# Mutating a minibinder against HcaR

The binder covers a surface of HcaR, a DNA-binding transcriptional regulator from Gammaproteobacteria, made up of one face of a helix, the edge of a strand and neighboring loops. Every structure described here, and every effect on binding, is predicted by computation rather than measured.

Target sequence: MSQTELANCFALLNQQIPNLLLELVDHNAPADARLTLDMFKAEDEIFLPLWDEDYVLCMLPDHPLAQLEKVTPAELHLHDFIECPPCEAHQQTIGLLACDGLAVNLVAKAEHKTQVMHLVQAGLGISFLPTGVLETAQQLVTVPLDGPRMFRRLGLCYPANKTLNPALSAAVKVLSQYNQHKVK

Starting minibinder, 67 residues: GRVKIKADDEDAIEFQNRYLKENLSSDDYYFRGLYLVFESEEDAERFIEALRSSEEVDADGYEVERE

In silico complex, binder last:
């Protein structure tokens, strides 16, 4: 996820809520709320959208597709591709190619998007990466895919059916201001 | 205004993408995670009708939410 957007959210909390104690914990630890993707919201949670991260093609500067202003799905045919399953942008792109009997050449898989970025930097192939992951990228180029916009939505999940503690309630109110700036 | 539709298997994604290619332009919709989101309710309603009329996919497996 974007470290810039995350830092902006924490700065807003720190500015607006005196004496807030922020504890960042592992996803398995008990917590008052989760920062996650909208598709991971549980039925008993509320999702407060915070920011969006577009998917873009990422490649080395010398890749043949790097000189294009945009890449059509057909132009991806037989290019070496790195997957980070599960990836919704990859699934949608495979579906678009399959409609025309086309495919990419899958050369690697990784569990984390930062690992995918390092494999692209090593010259193994190209991939879809969210813009938030690419904030720390060096010596990489991005090229848009010609087609519908594809993006992921980051936000705060918290309990729907319980009274929130005062710190969480204040945090939700403050972060709602950020939402109005970054998503519809 | 917006309708979001979630599809999560390969046959559903293939039907969805073929429908979109044949009936809409890329300015009329977008993907947010696994959600297909239409800019107009008319287009969403037509897609849902096409999905429910299809013999290729089970429409009851789709998650449909209105925004």
């Amino acid at each position: 996820m974007s470290q810039t957007e995350l830092a902006n959210c924490f700065a807003l909390l720190n500015q607006q809520i005196p004496n807030l104690l922020l504890e960042l914990v592992d996803h398995n630890a008990p917590a008052d709320a989760r920062l996650t993707l909208d598709m991971f919201k549980a039925e008993d949670e509320i999702f407060l959208p915070l920011w969006d991260e577009d998917y873009v093609l990422c490649m080395l500067p010398d890749h043949p597709l790097a000189q294009l202003e945009k890449v059509t799905p057909a132009e991806l045919h037989l290019h070496d591709f790195i997957e980070c399953p599960p990836c919704e942008a990859h699934q949608q792109t495979i579906g678009l190619l399959a409609c025309d009997g086309l495919a990419v050449n899958l050369v690697a898989k990784a569990e984390h998007k930062t690992q995918v970025m390092h494999l692209v930097q090593a010259g193994l192939g190209i991939s879809f990466l969210p813009t938030g992951v690419l904030e720390t990228a060096q010596q990489l180029v991005t090229v848009p895919l010609d087609g519908p916009r594809m993006f992921r939505r980051l936000g705060l999940c918290y309990p729907a059916n319980k009274t929130l503690n005062p710190a969480l309630s204040a945090a939700v109110k403050v972060l709602s201001q950020y939402n109005q700036h970054k998503v519809k | 205004g917006r309708v979001k539709i979630k599809a999560d298997d390969e046959d559903a994604i293939e039907f969805q993408n073929r429908y979109l290619k044949e009936n809409l332009s890329s300015d009329d919709y977008y993907f947010r995670g696994l959600y297909l989101v239409f800019e107009s309710e008319e287009d969403a309603e037509r897609f849902i009708e096409a999905l429910r009329s299809s013999e290729e996919v089970d429409a009851d497996g789709y998650e449909v939410e209105r925004e």

The binder's first helix lies against the target helix, where binder Q16 hydrogen-bonds to Q92, N17 rests on G95 and L96, and K21 forms a salt bridge with D100. The binder's second strand and its flanking loops follow the target from G147 to R153. Each round is compared with the parent sequence, meaning the best design so far.

## Round 1: N17A

What happens when N17, in the binder's first helix, becomes alanine?

Prediction: The mutation is computed to be about neutral, and the parent sequence stays. Alanine lacks the amide but still lies against target G95 and L96, while binder R18 gains a contact with target C99. The retained packing and the new contact may make up for the smaller side chain.

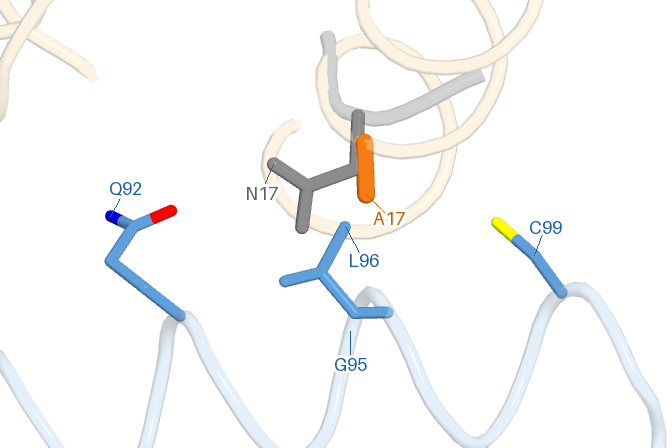
N17A with target Q92, G95, L96 and C99, showing the old side chain in gray, the new one in orange and target residues in blue. These views use one predicted model apiece and draw its polar contacts as dashes; some don't hold up in repeat predictions, and the text doesn't count them.

## Round 2: K21R/L34P

How does the binder fare with arginine for K21 in its first helix and proline for L34 in a loop?

Prediction: Together they are computed to be favorable, and both enter the parent sequence. R21 keeps the salt bridge to target D100, and P34 sits against target M39 and E88 as leucine does. Binder Q16 loses its hydrogen bond to target Q92.

Arginine's guanidinium group pairs well with a carboxylate, and proline restricts a loop's flexibility. Either could explain the gain, but neither mutation is tested alone.

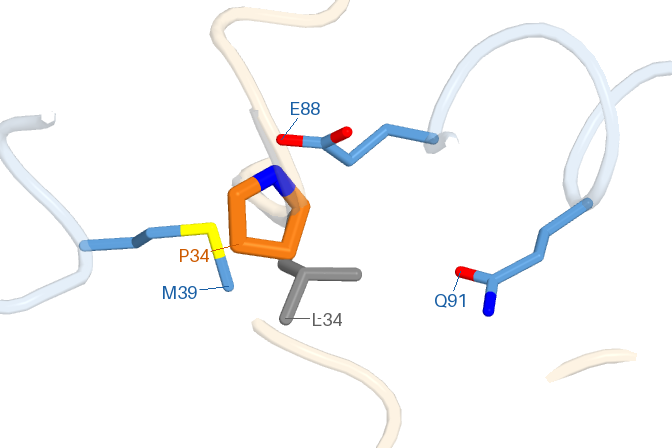
L34P with target M39, E88 and Q91.

## Round 3: I13L

Does it matter whether position 13 of the binder's first helix holds isoleucine or leucine?

Prediction: Leucine is computed to be unfavorable and is not kept. I13 has no steady contact with the target here, and L13 only grazes target Q92. That hardly explains the loss, though the different branching may alter packing within the binder.

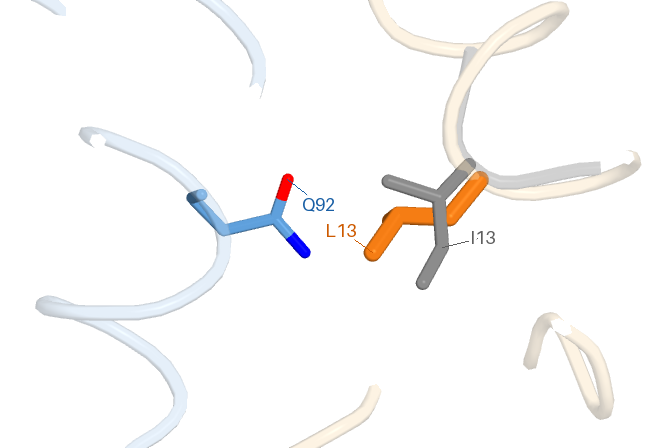
I13L with target Q92.

## Round 4: E14V

What follows from exchanging E14, also in the binder's first helix, for valine?

Prediction: This exchange is computed to be favorable, so the parent sequence now carries E14V/K21R/L34P. Glutamate has no lasting target contact, whereas valine brushes target C99. A small nonpolar group may suit that cysteine, and removing a negative charge may help near target D100. The contact is too light to settle the reason.

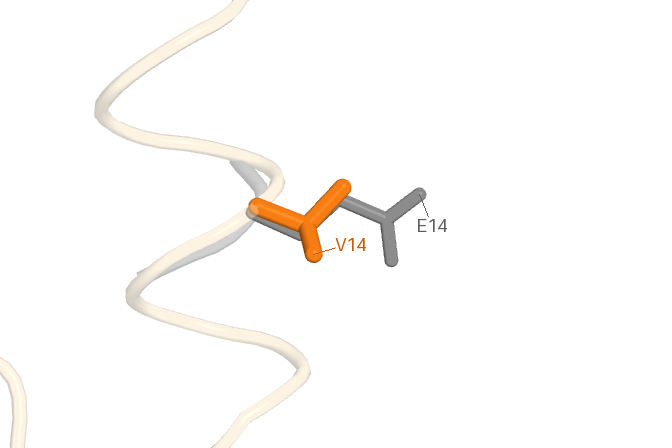
E14V, with no target residue close enough to be drawn.

## Round 5: Q16R/S26D

Suppose binder Q16, in the first helix, becomes arginine while S26, in a loop, becomes aspartate. What is the effect?

Prediction: The pair is computed to be strongly unfavorable and is dropped. R16 hydrogen-bonds to target Q92, which the parent's glutamine only skims. D26 keeps serine's packing against target G147 and P148 but brings a negative charge near target D146. Repulsion may contribute, although this round cannot separate the mutations. A new hydrogen bond does not guarantee a better design.

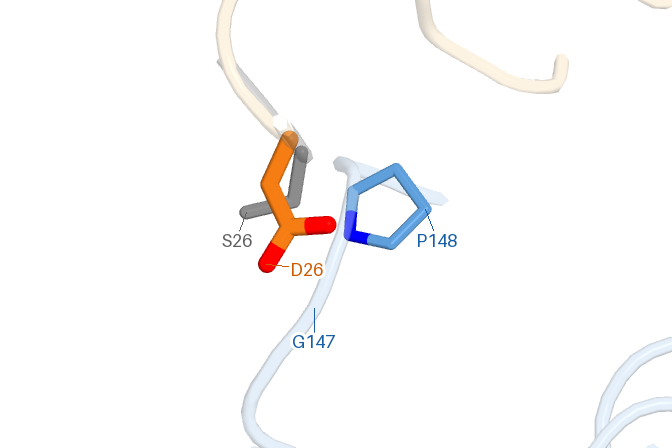
S26D with target G147 and P148.

## Round 6: A7M

What does methionine do in place of A7, in the binder's first strand?

Prediction: It is computed to be strongly unfavorable, and alanine stays. Neither residue makes steady contact with HcaR, so the interface offers no explanation. One possibility is that the longer side chain fits poorly in the binder's own fold.

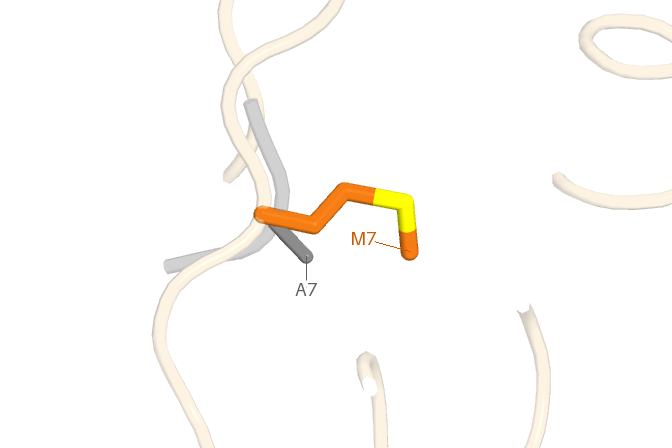
A7M, with no target residue near enough to show.

## Round 7: I13L/S26D

How do leucine at binder helix position 13 and aspartate at loop position 26 behave together?

Prediction: The combination is computed to be unfavorable, and neither is adopted. In this parent sequence, I13 lightly touches target Q91 and G95, whereas L13 settles against Q91. D26 still meets target G147 and P148, again close to the like-charged D146. Since I13L alone is unfavorable in round 3, the loss cannot be assigned to aspartate.

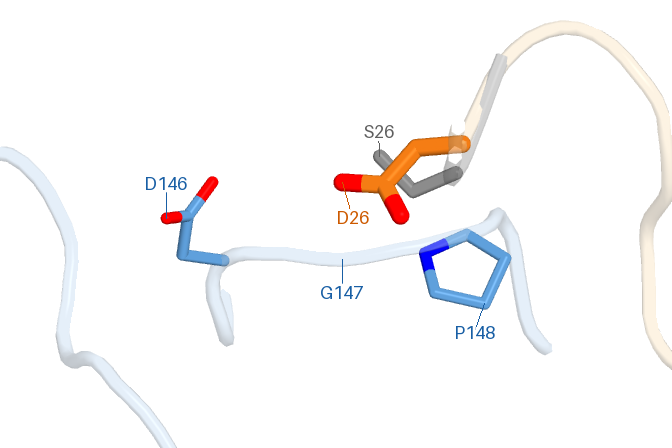
S26D with target D146, G147 and P148.

## Round 8: N17A/S26D

And if that loop aspartate accompanies alanine at binder position 17?

Prediction: This variant is computed to be unfavorable, leaving the parent sequence unchanged. The parent's N17 now rests only on target L96, while A17 meets both G95 and L96. D26 keeps the loop's packing and again approaches target D146, and binder Y35 loses its contact with target M39. The missing amide, charge repulsion and lost aromatic contact could each play a part.

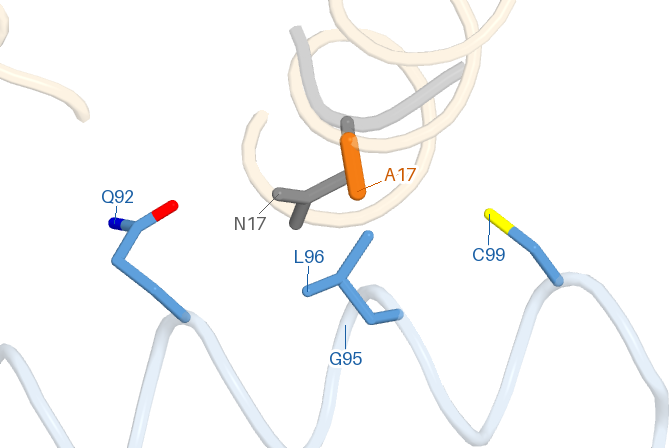
N17A with target Q92, G95, L96 and C99.

## Round 9: Q16R

What does arginine at binder position 16 do by itself?

Prediction: Alone, Q16R is computed to be strongly unfavorable, so glutamine remains. Both side chains make only glancing contact with target Q92, and binder N17 gains a hydrogen bond to the backbone of target G95. These contacts do not account for the drop, but the result shows that a loss as large as that of round 5 needs no S26D.

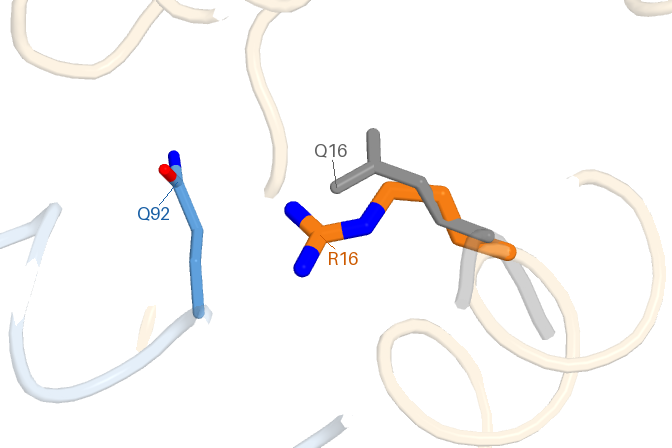
Q16R with target Q92.

## Round 10: N17A

How does N17A fare alone, now that the binder carries E14V/K21R/L34P?

Prediction: Here it is computed to be strongly unfavorable and is discarded. Alanine lies against target G95 and L96, where asparagine rests on L96, so lost packing is no evident cause. The same mutation is neutral in round 1. Perhaps the intervening mutations seat the helix differently and make asparagine more important. A result on one sequence need not transfer to another.

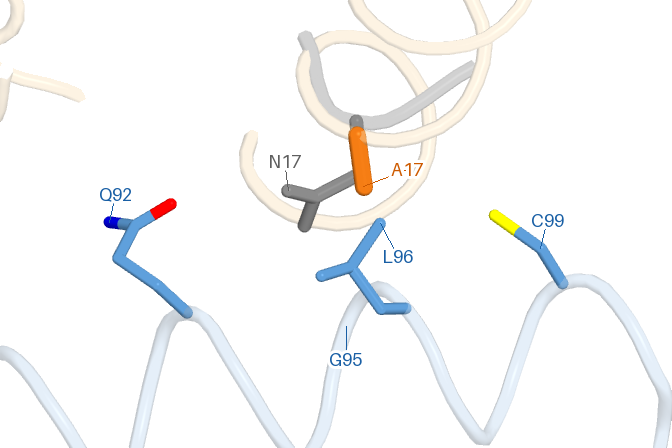
N17A beside target Q92, G95, L96 and C99.

## Round 11: G61K

What comes of putting lysine at G61, in a loop toward the binder's C-terminus?

Prediction: The change is computed to be unfavorable, and glycine is retained. Neither residue engages the target steadily, so any cause is probably indirect. Glycine allows backbone angles that are costly for other residues, and this loop may use them.

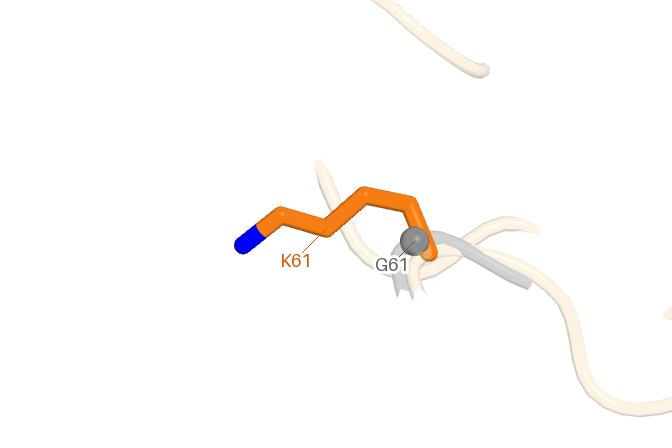
G61K, with no target residue within drawing distance.

## Round 12: G1S

What about serine for the glycine at the binder's N-terminus?

Prediction: G1S is computed to be roughly neutral and is not carried forward. Position 1 has no steady target contact in either form. Binder N17 picks up a hydrogen bond to the backbone of target Q92, with no evident benefit overall.

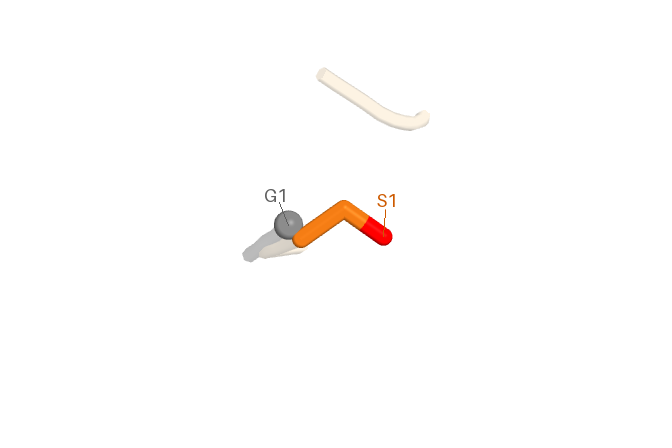
G1S, with no target residue close enough to appear.

## Round 13: I13L/Q16R

What happens when I13L and Q16R, about a turn apart on the binder's first helix, are combined?

Prediction: The double mutation is computed to be unfavorable, and the parent sequence stands. L13 gives up isoleucine's faint contacts with target Q91 and G95, while R16, like glutamine, just reaches target Q92. The loss is milder than for Q16R alone. The contacts do not show why, but the effects appear not to be additive.

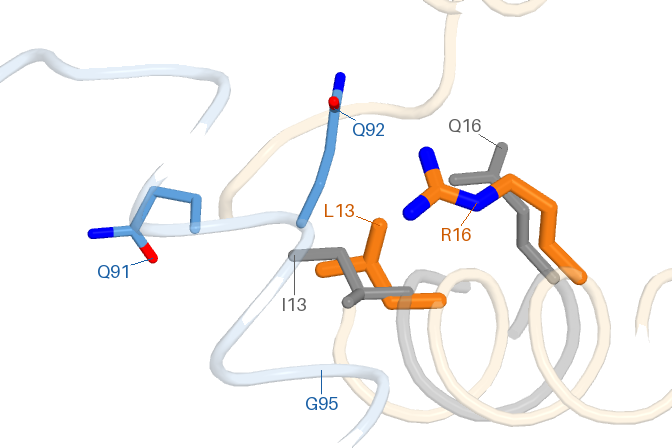
I13L/Q16R with target Q91, Q92 and G95.

## Round 14: N17Y

How does the design respond to tyrosine at binder position 17?

Prediction: Tyrosine is computed to be strongly unfavorable and is set aside. It rests on target L96 just as asparagine does, gaining no new partner for its added bulk. The ring may be awkward to accommodate where the helices meet, though the contacts alone do not establish this.

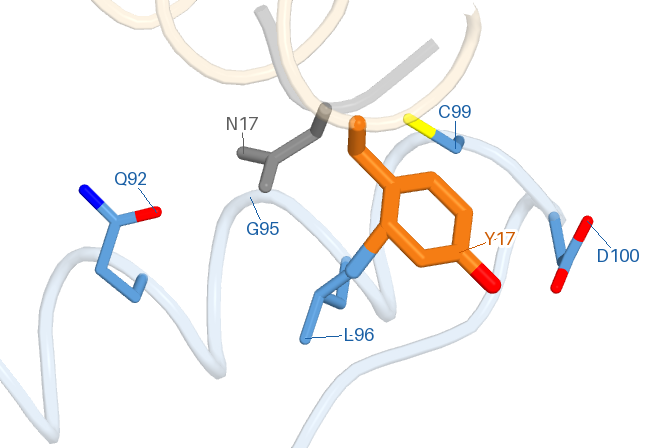
N17Y with target Q92, G95, L96, C99 and D100.

## Round 15: N17A/E49S

What if N17A is joined by serine for E49, in the binder's second helix?

Prediction: This pairing is computed to be strongly unfavorable, so neither mutation is kept. A17 again adds target G95 to the contact with L96, and position 49 has no stable target contact before or after. The outcome resembles round 10, suggesting that N17A is enough to explain it and that E49S offers no rescue.

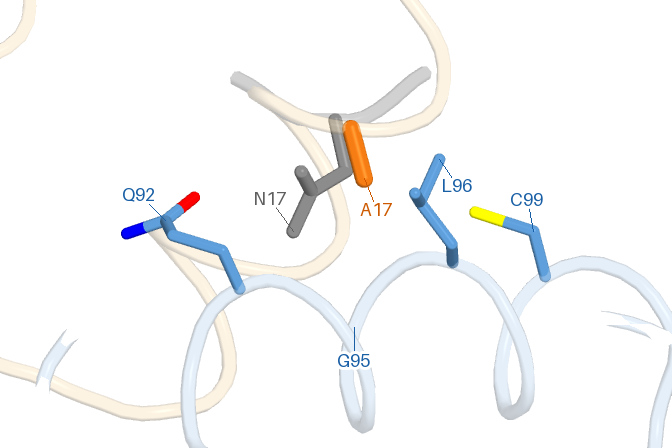
N17A alongside target Q92, G95, L96 and C99.

## Round 16: R21V

What is the effect of valine in place of R21, in the binder's first helix?

Prediction: Valine is computed to be strongly unfavorable, and arginine stays. R21 forms a salt bridge with target D100, which a short, uncharged side chain cannot do. The variant cannot be placed on the target with confidence, so its contacts are unknown. Loss of the charge pair is a plausible cause, since lysine and arginine both supply it.

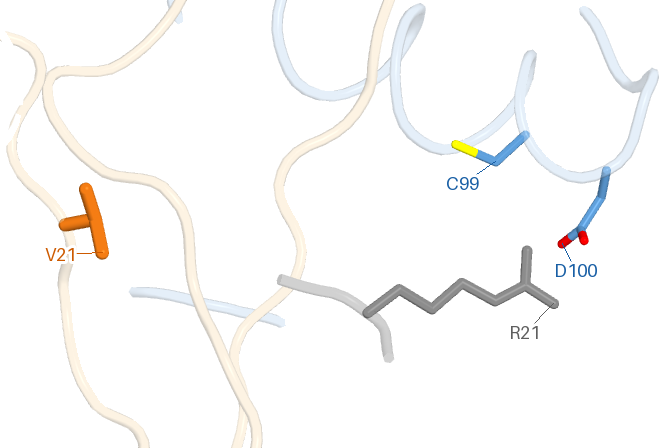
R21V laid onto the parent sequence's pose, with target C99 and D100.

## Round 17: N17S

How does serine compare with asparagine at binder position 17?

Prediction: N17S is computed to be unfavorable, and asparagine remains. Like alanine, serine lies against target G95 as well as L96. Its penalty is smaller than that of alanine or tyrosine alone on this parent sequence, which may reflect a preference for a compact polar side chain.

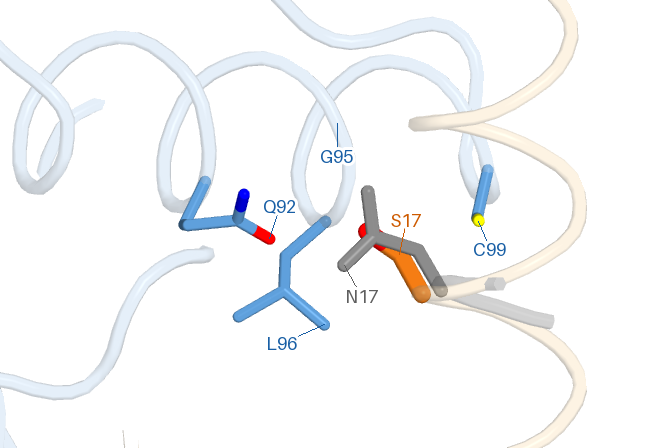
N17S with target Q92, G95, L96 and C99.

## The resulting design: E14V/K21R/L34P

The best design carries K21R/L34P from round 2 and E14V from round 4. Relative to the start, it is computed to be strongly favorable, and its interface is predicted with confidence.

Final sequence: GRVKIKADDEDAIVFQNRYLRENLSSDDYYFRGPYLVFESEEDAERFIEALRSSEEVDADGYEVERE

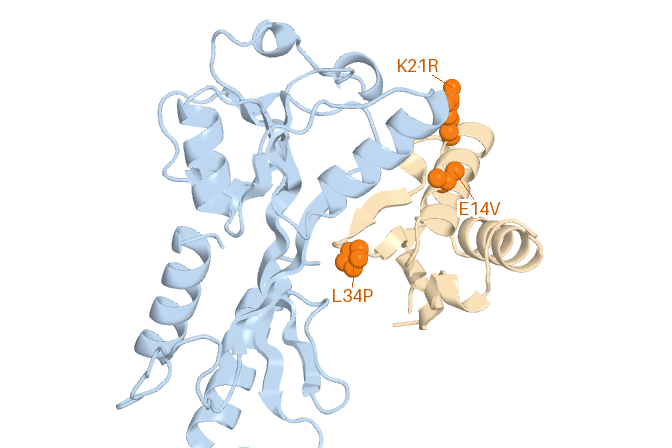
The whole final complex, with the target in pale blue, the binder in pale orange and the side chains that differ from the start as orange spheres.

## What HcaR wants from a binder

The predictions favor a design that pairs with the target's strand edge. Binder F31 makes backbone hydrogen bonds with target R149 and F151, and G33 does so with F151. Aromatic side chains surround this pairing: binder Y29 lies on target P148, Y30 on R149 and F151, F31 on Q92, P148 and M150, and Y35 on M39. Binder R32 forms a salt bridge with target D38 and rests against F151 and R153, despite the latter's like charge. None of these positions is mutated, so their importance is inferred from the modelled structure.

Along the binder's first helix, the predictions favor a long positive side chain at 21 for target D100 and, in the final background, asparagine at 17 against target L96. Valine is preferred to glutamate at 14, and isoleucine to leucine at 13. In the binder's loops, serine at 26 meets target G147 and P148, and proline at 34 meets target M39 and E88, although proline's contribution cannot be separated from that of K21R.

The predictions argue against arginine at binder position 16, valine at 21, and alanine, tyrosine or serine at 17 in the final design. Aspartate at 26, near target D146, is suspect: every variant carrying it is unfavorable, but it is never tested alone. They also favor keeping A7 and G61, which make no steady contact with HcaR but may help the binder hold its shape.